User: A lone phenylalanine sits among the leucines, isoleucines and glutamates of a mostly helical site on RuvA, the Holliday junction DNA helicase protein from Spiroplasma. What does a 72-residue minibinder need here?

Target: MYYLKCKILEESDIYLIVESNNIGYKGYKIFKENLDIDKEQFLYLINYKNEFSNELLFFNSKETRDISEIILSIKNIGITSIKKIFTILSIEEFKDICKNQDINKLLEKTKLTEINCKKIIQEIRSKVFKQKYNLKQMNIINSLNKLGYKLSDIYKVFNQIDLNLNEELILENAIFNLNYNGN

Starting binder: NRKEIEDKLEFVRISMSYIRNVIRLSRAIIKRKSKKGSKRAKIRENLGKKYLRMGKKTMKELEAEEAELLAQ

Co-folded model of the target and the binder:
Amino acid sequence: MYYLKCKILEESDIYLIVESNNIGYKGYKIFKENLDIDKEQFLYLINYKNEFSNELLFFNSKETRDISEIILSIKNIGITSIKKIFTILSIEEFKDICKNQDINKLLEKTKLTEINCKKIIQEIRSKVFKQKYNLKQMNIINSLNKLGYKLSDIYKVFNQIDLNLNEELILENAIFNLNYNGN
Amino acid sequence: NRKEIEDKLEFVRISMSYIRNVIRLSRAIIKRKSKKGSKRAKIRENLGKKYLRMGKKTMKELEAEEAELLAQ
Repeated sequence: MYYLKCKILEESDIYLIVESNNIGYKGYKIFKENLDIDKEQFLYLINYKNEFSNELLFFNSKETRDISEIILSIKNIGITSIKKIFTILSIEEFKDICKNQDINKLLEKTKLTEINCKKIIQEIRSKVFKQKYNLKQMNIINSLNKLGYKLSDIYKVFNQIDLNLNEELILENAIFNLNYNGN
Repeated sequence: NRKEIEDKLEFVRISMSYIRNVIRLSRAIIKRKSKKGSKRAKIRENLGKKYLRMGKKTMKELEAEEAELLAQ
């Protein structure tokens, strides 16, 4: 089920109760904006199901629903994470955080763990932004990761580097910032 | 089992190409002549040497893993 044409019966900060074709649906509100109660409208859905729960998730936009589906595909990341993100941040604010690799801002705003912030940002950059870096830049990133550096630390450093530089200068600036820039 | 070995071998060889690139670039950083004669130029030379050592160590480990997989 991708969307419903429905009327809002009840709305809180946490949940919605909606009616569509004489059927009531209750689910989590995964957005911060309030809706008009007496208007028929489209809401986008995810039916989130595992061994312990079967939940409806409501979204006020197609893009937020589709991005949330990507986030939910990450191992060990569930409903709590997308609730913390999209009840605080707009979709555009969230996309800007991912684009800029601003791990600290995501962590401060959402109170997610640092590990989960890094996983979410990496997945969104990969799946939504068509990987910001070209093949040579990705080779350096993957090489540093193979040497034992965390991808989040590497991406944070790469966001500070002029990527028009040649490979030698990119690596030089990256290793300097990984070792001496107070990270 | 054969497929699993081939997949592991492909991953090892991709990893080796990444590490060769680190070794090449680290050597270039070490050899780069600095006109500054500064503390910063010395720090970057020392970092180049550090990453060259790390790259060589990692390459030896990957070469051993490749040899083990090829023996299977």

Advisor: All the structures and outcomes here come from computational prediction, and none from measurement. Binder helix 1 runs from target N139, N142 and K146 to an acidic patch of E167, E168 and E172. Helix 2 covers target L147, I175 and that phenylalanine, F176.

User: What does I19F do in binder helix 1?

Advisor: It is predicted to be severely damaging. Binder I19 rests against target K146 and L147, and with phenylalanine the candidate has no reliable placement on the target. The ring may be too bulky, but there are no trustworthy new contacts to check that against.

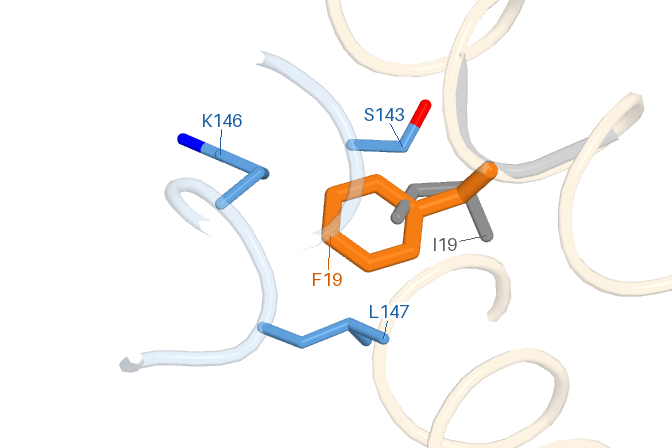
I19F laid onto the earlier pose, with the old side chain gray, the new one orange, and target S143, K146 and L147 blue. Here and below, any dashes link polar atoms that lie close in one sampled model; some don't hold up in repeat predictions, and the text doesn't count them.

User: And Y51W in helix 2?

Advisor: This candidate comes out far behind in the prediction. Binder Y51 lies among target L144, L147, Y149 and I175, hydrogen bonding to Y149 and N179. Tryptophan keeps the Y149 bond but leans on I175, F176 and N179. The binder shifts, and its Y18 trades bonds to target N142 and S143 for one to E167. The larger ring probably cannot sit where tyrosine does.

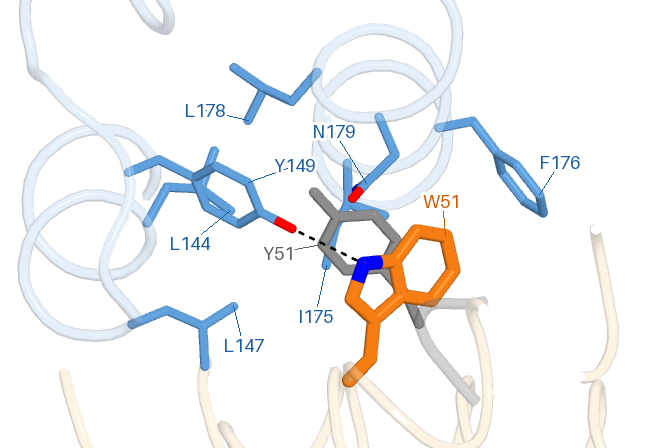
Y51W with target L144, L147, Y149, I175, F176 and N179.

User: How does L25F fare in helix 1?

Advisor: The calculation strongly disfavors it. Binder L25 touches target I140, E167, E168 and L171, and phenylalanine loses I140. The salt bridge from binder R24 to E167 also goes, as do the contacts of binder I29 with L171 and binder Y51 with L144. A rigid ring seems to disturb the fit of both helices.

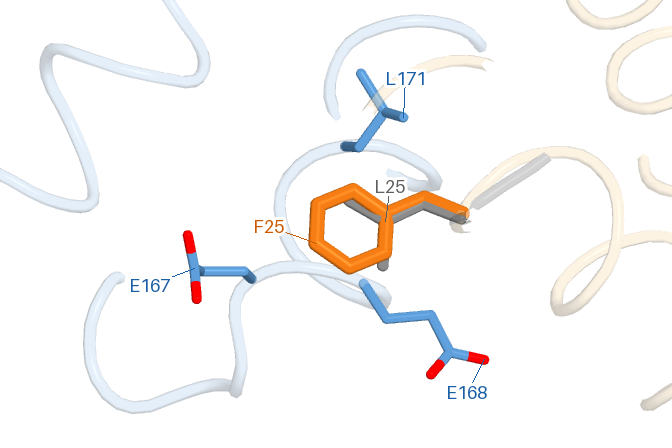
L25F beside target E167, E168 and L171, with the old binder laid onto the new pose.

User: What about I43W in helix 2?

Advisor: Predicted affinity is lower than for the starting design. Either side chain meets target F176 and Y180, so the extra aromatic surface finds no new partner. Meanwhile binder R40 loses contact with F176, perhaps because tryptophan crowds it out.

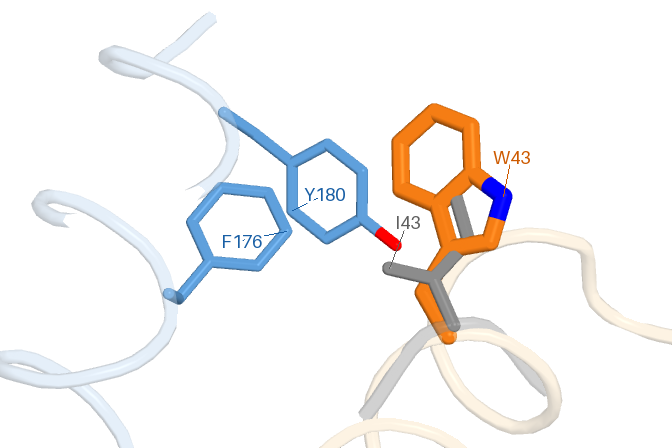
I43W next to target F176 and Y180.

User: Suppose Y18N and L25W come together in helix 1?

Advisor: The pair is predicted to be very damaging. Binder N18 keeps tyrosine's backbone hydrogen bond with target S143, but loses the N142 bond and the N139 contact. Binder W25 retains leucine's partners. Elsewhere, binder R24 and R32 lose their bridges to E167 and E168, R32 picks up target L169, and binder Y51 leaves L144. This candidate alone cannot divide the blame.

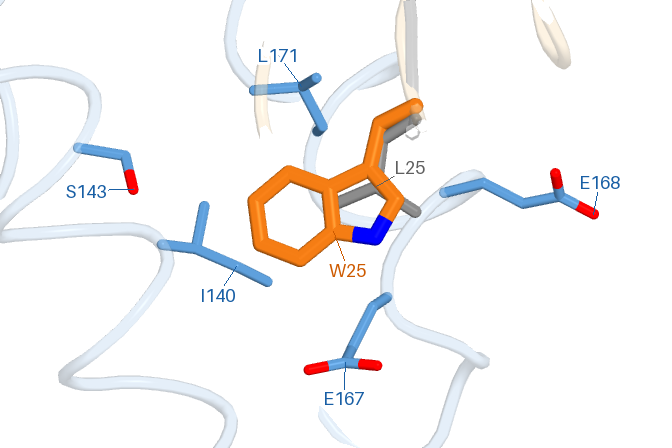
L25W among target I140, S143, E167, E168 and L171.

User: And Y18N by itself?

Advisor: It also falls far behind in the prediction. Asparagine holds only target S143, giving up N139 and N142, and binder R32 loses its bridge to E168. A short, neutral side chain apparently cannot replace tyrosine's reach. This replacement is harmful without L25W, whose own effect stays unknown.

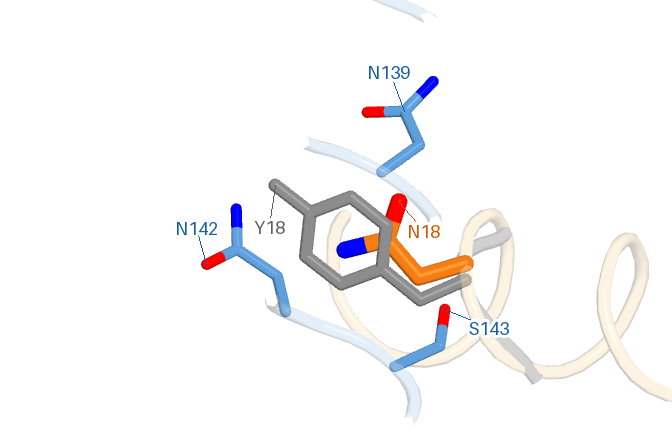
Y18N with target N139, N142 and S143.

User: What happens with M54V in helix 2?

Advisor: Predicted affinity is much lower. Binder M54 lies against target L147, which valine only grazes. Binder Y51 loses L144, binder Y18 loses N139, and binder R32 swaps its E168 bridge for contact with L169. Methionine's long, flexible chain probably spans a gap that valine leaves open.

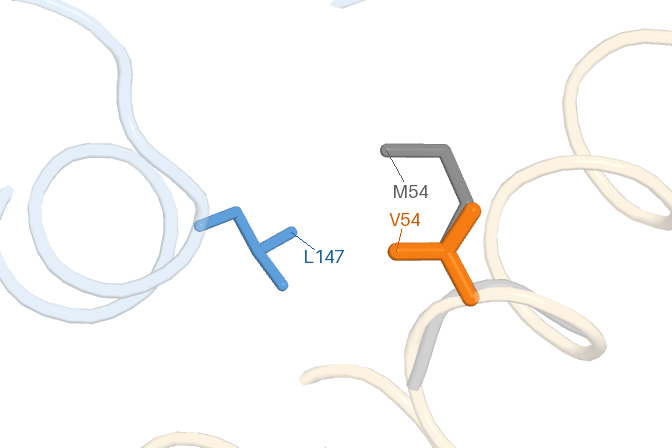
M54V near target L147, with the old binder laid onto the new pose.

User: How about R32M in helix 1 with Y51A in helix 2?

Advisor: This candidate is heavily disfavored by the calculation, so the starting sequence remains the best design so far. Binder M32 touches target E168 and L169, but cannot form arginine's salt bridges to E168 and E172. Binder A51 hardly reaches I175 and loses tyrosine's other packing and its hydrogen bonds. Either loss could matter, and their effects are not separated.

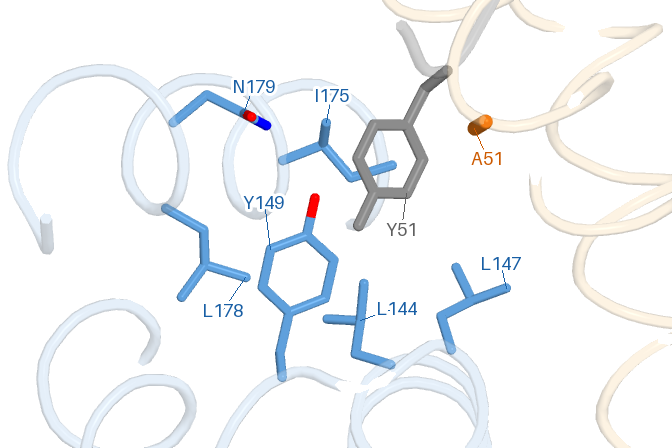
Y51A with target L144, L147, Y149, I175 and N179.

User: What does R44H do in helix 2?

Advisor: It is predicted to be advantageous and is carried forward in the best design so far. Binder R44 forms a salt bridge with target E172, whereas histidine hydrogen bonds to E172 and also meets F176, which binder R40 releases. Binder K33 now bridges to E172, and binder I29 gains E168. The compact polar ring may suit this border between acidic and aromatic surface, with lysine taking over the charge pairing.

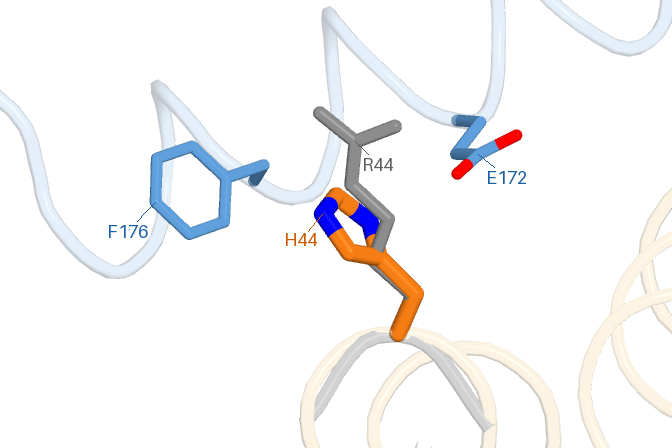
R44H beside target E172 and F176, with the old binder laid onto the new pose.

User: On that background, what about D7E in helix 1?

Advisor: The replacement is predicted to be tolerated, with no real change, and is not kept. Binder D7 touches target I115 and pairs with K119, outside the main site, while glutamate has no lasting contact. Those outlying interactions seem to contribute little.

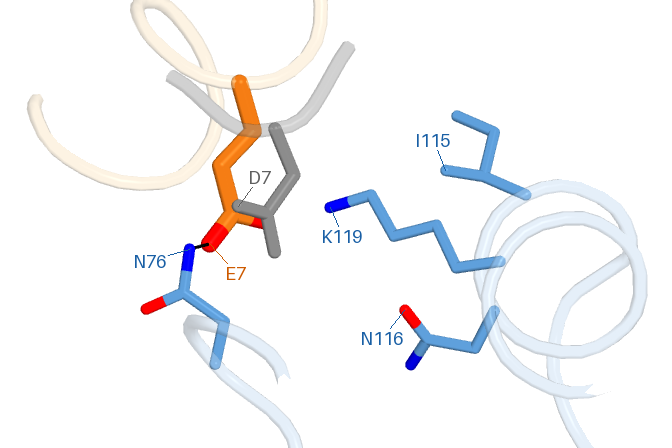
D7E with target N76, I115, N116 and K119.

User: And K3R, near the start of that helix?

Advisor: Predicted affinity is about the same, so lysine stays. Binder K3 only brushes target N76, and arginine finds no steady partner. Exchanging positive side chains at this fringe presumably leaves the interface much as it is.

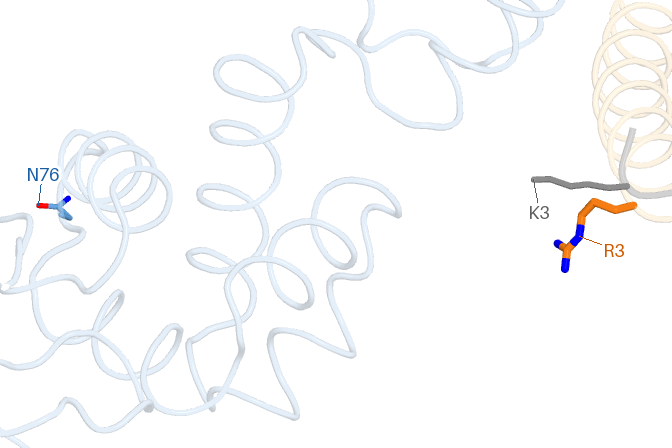
K3R near target N76.

User: What comes of Y18E with K33R, both in helix 1?

Advisor: The pair comes out ahead in the prediction, and both join R44H in the best design so far. Binder E18 loses tyrosine's hold on target S143, but keeps the N139 contact and N142 hydrogen bond and adds a salt bridge to K146. Binder R33 preserves lysine's bridge to E172.

New hydrogen bonds link binder S15 to K146 and binder N21 to N139 and E167, while binder I19 and L62 leave K146 and binder V22 leaves L147. Glutamate's length and charge may supply what asparagine lacks at position 18, though neither replacement can take the credit alone.

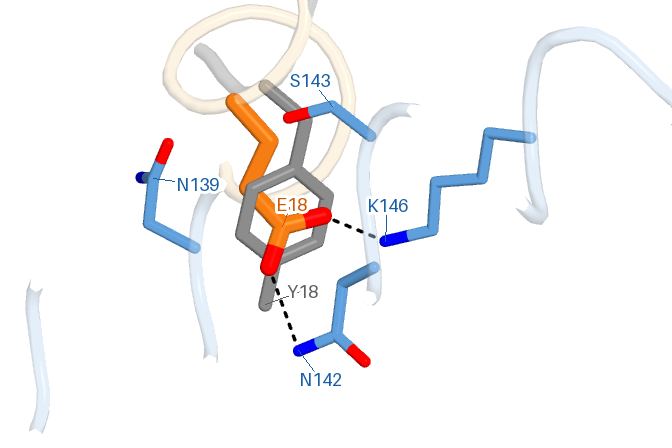
Y18E among target N139, N142, S143 and K146.

User: How do N21T in helix 1 and L47M in helix 2 fare?

Advisor: The calculation disfavors them. Binder T21 still hydrogen bonds to target N139, but loses asparagine's packing there and its bond to E167. Binder M47 keeps leucine's contacts with I175, F176 and N179, but not Y180. Binder E18 gains S143, yet binder S15 loses its K146 bond and binder I43 leaves F176. The cost could come from either helix.

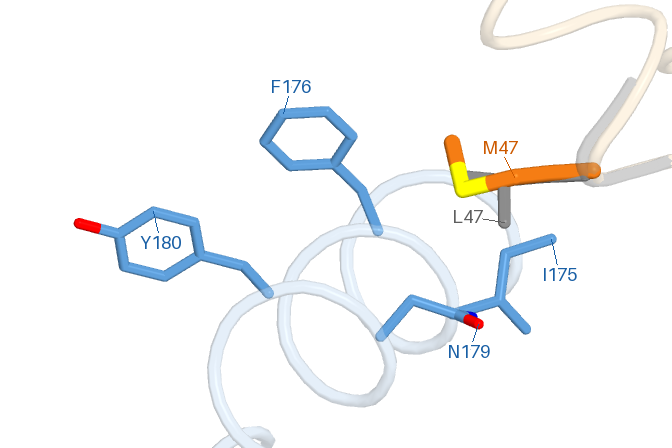
L47M with target I175, F176, N179 and Y180.

User: What about I29F in helix 1?

Advisor: Predicted affinity is far lower than for the best design so far. Phenylalanine keeps isoleucine's contacts with target E168, L171 and E172, adding I175 and a backbone hydrogen bond with E168, while binder I43 loses F176. Crowding is possible, but the contacts do not explain so large a drop.

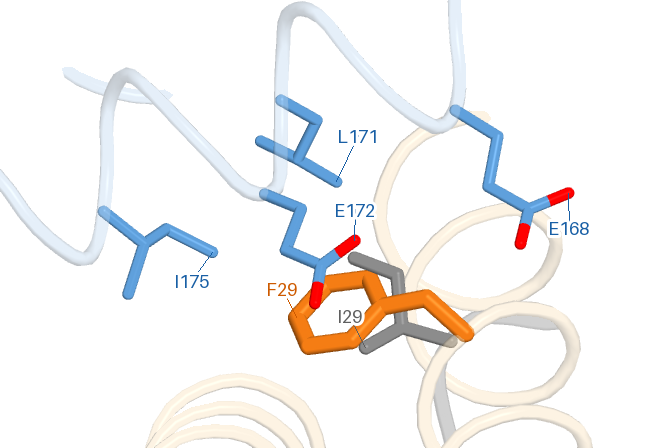
I29F against target E168, L171, E172 and I175.

User: And T58V in helix 2?

Advisor: This candidate comes out level in the prediction and is not carried forward. Binder T58 skims target K146 and L147, while valine settles against L147. A methyl in place of a hydroxyl suits a leucine neighbor, but the contact seems too peripheral to matter.

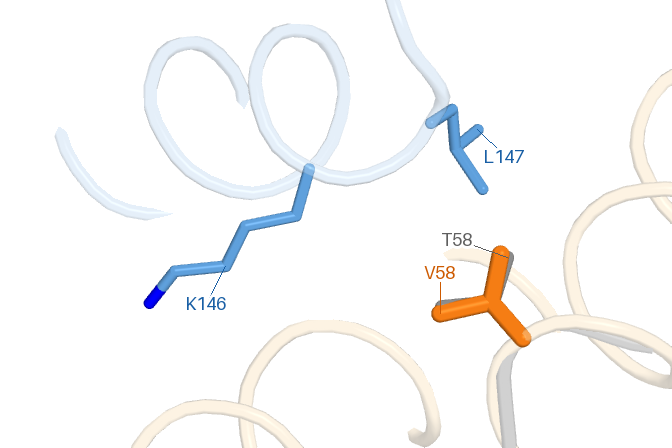
T58V beside target K146 and L147.

User: What do V22M and R33E do together in helix 1?

Advisor: They are predicted to be tolerated, with no net gain, and are not kept. Binder V22 touches target S143, and methionine extends to L147 and L171 as well. Binder E33 replaces the salt bridge to E172 with a close pairing of negative charges. Binder I19 also loses L147, and binder I29 loses E168. Added packing may offset repulsion, or both effects may be small.

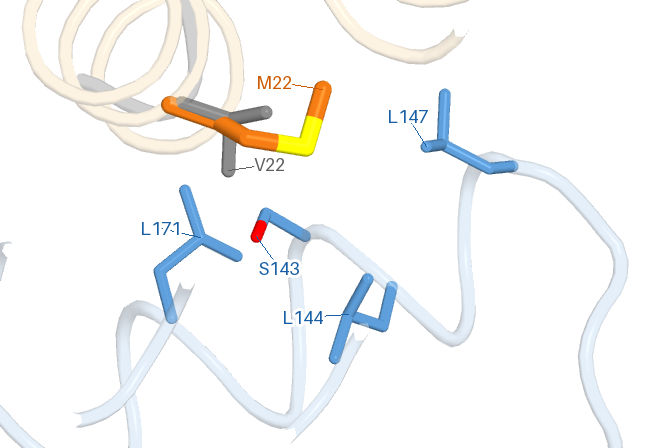
V22M with target S143, L144, L147 and L171.

User: Which design is best overall, and what does this target want?

Advisor: The best carries Y18E, K33R and R44H. It comes out far ahead of the start in the prediction, with a confidently modelled interface.

Final binder: NRKEIEDKLEFVRISMSEIRNVIRLSRAIIKRRSKKGSKRAKIHENLGKKYLRMGKKTMKELEAEEAELLAQ

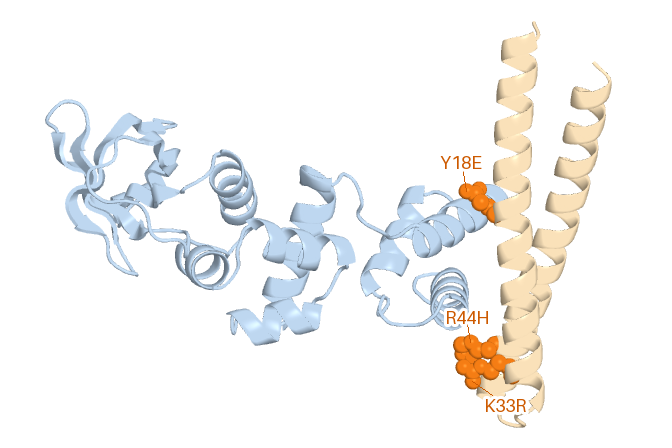
The final complex, with the target pale blue, the binder pale orange, and the side chains changed by Y18E, K33R and R44H as orange spheres.

The predictions favor a closely fitted nonpolar core. On binder helix 1, that means aliphatic side chains: I19 against target L147, L25 against I140 and L171, and I29 against L171. On helix 2, binder I43 and L47 cover target F176 and Y180, and the long M54 reaches L147 and Y149. Binder Y51 combines ring packing with hydrogen bonds to target Y149 and N179.

Around that core, they favor matched polar partners. Binder H44, the only replacement favored on its own, meets target E172 and F176. Binder E18, favored together with R33, engages target N142 and K146, while binder N21 links N139 and E167. Binder arginines 24, 32 and 33 face the acidic patch, although reversing the charge at 33 is tolerated alongside V22M.

The predictions argue against larger aromatic rings at binder positions 19, 25, 29, 43 and 51, and against shortening to asparagine at 18 or valine at 54. The conservative replacements at 3, 7 and 58 make little predicted difference.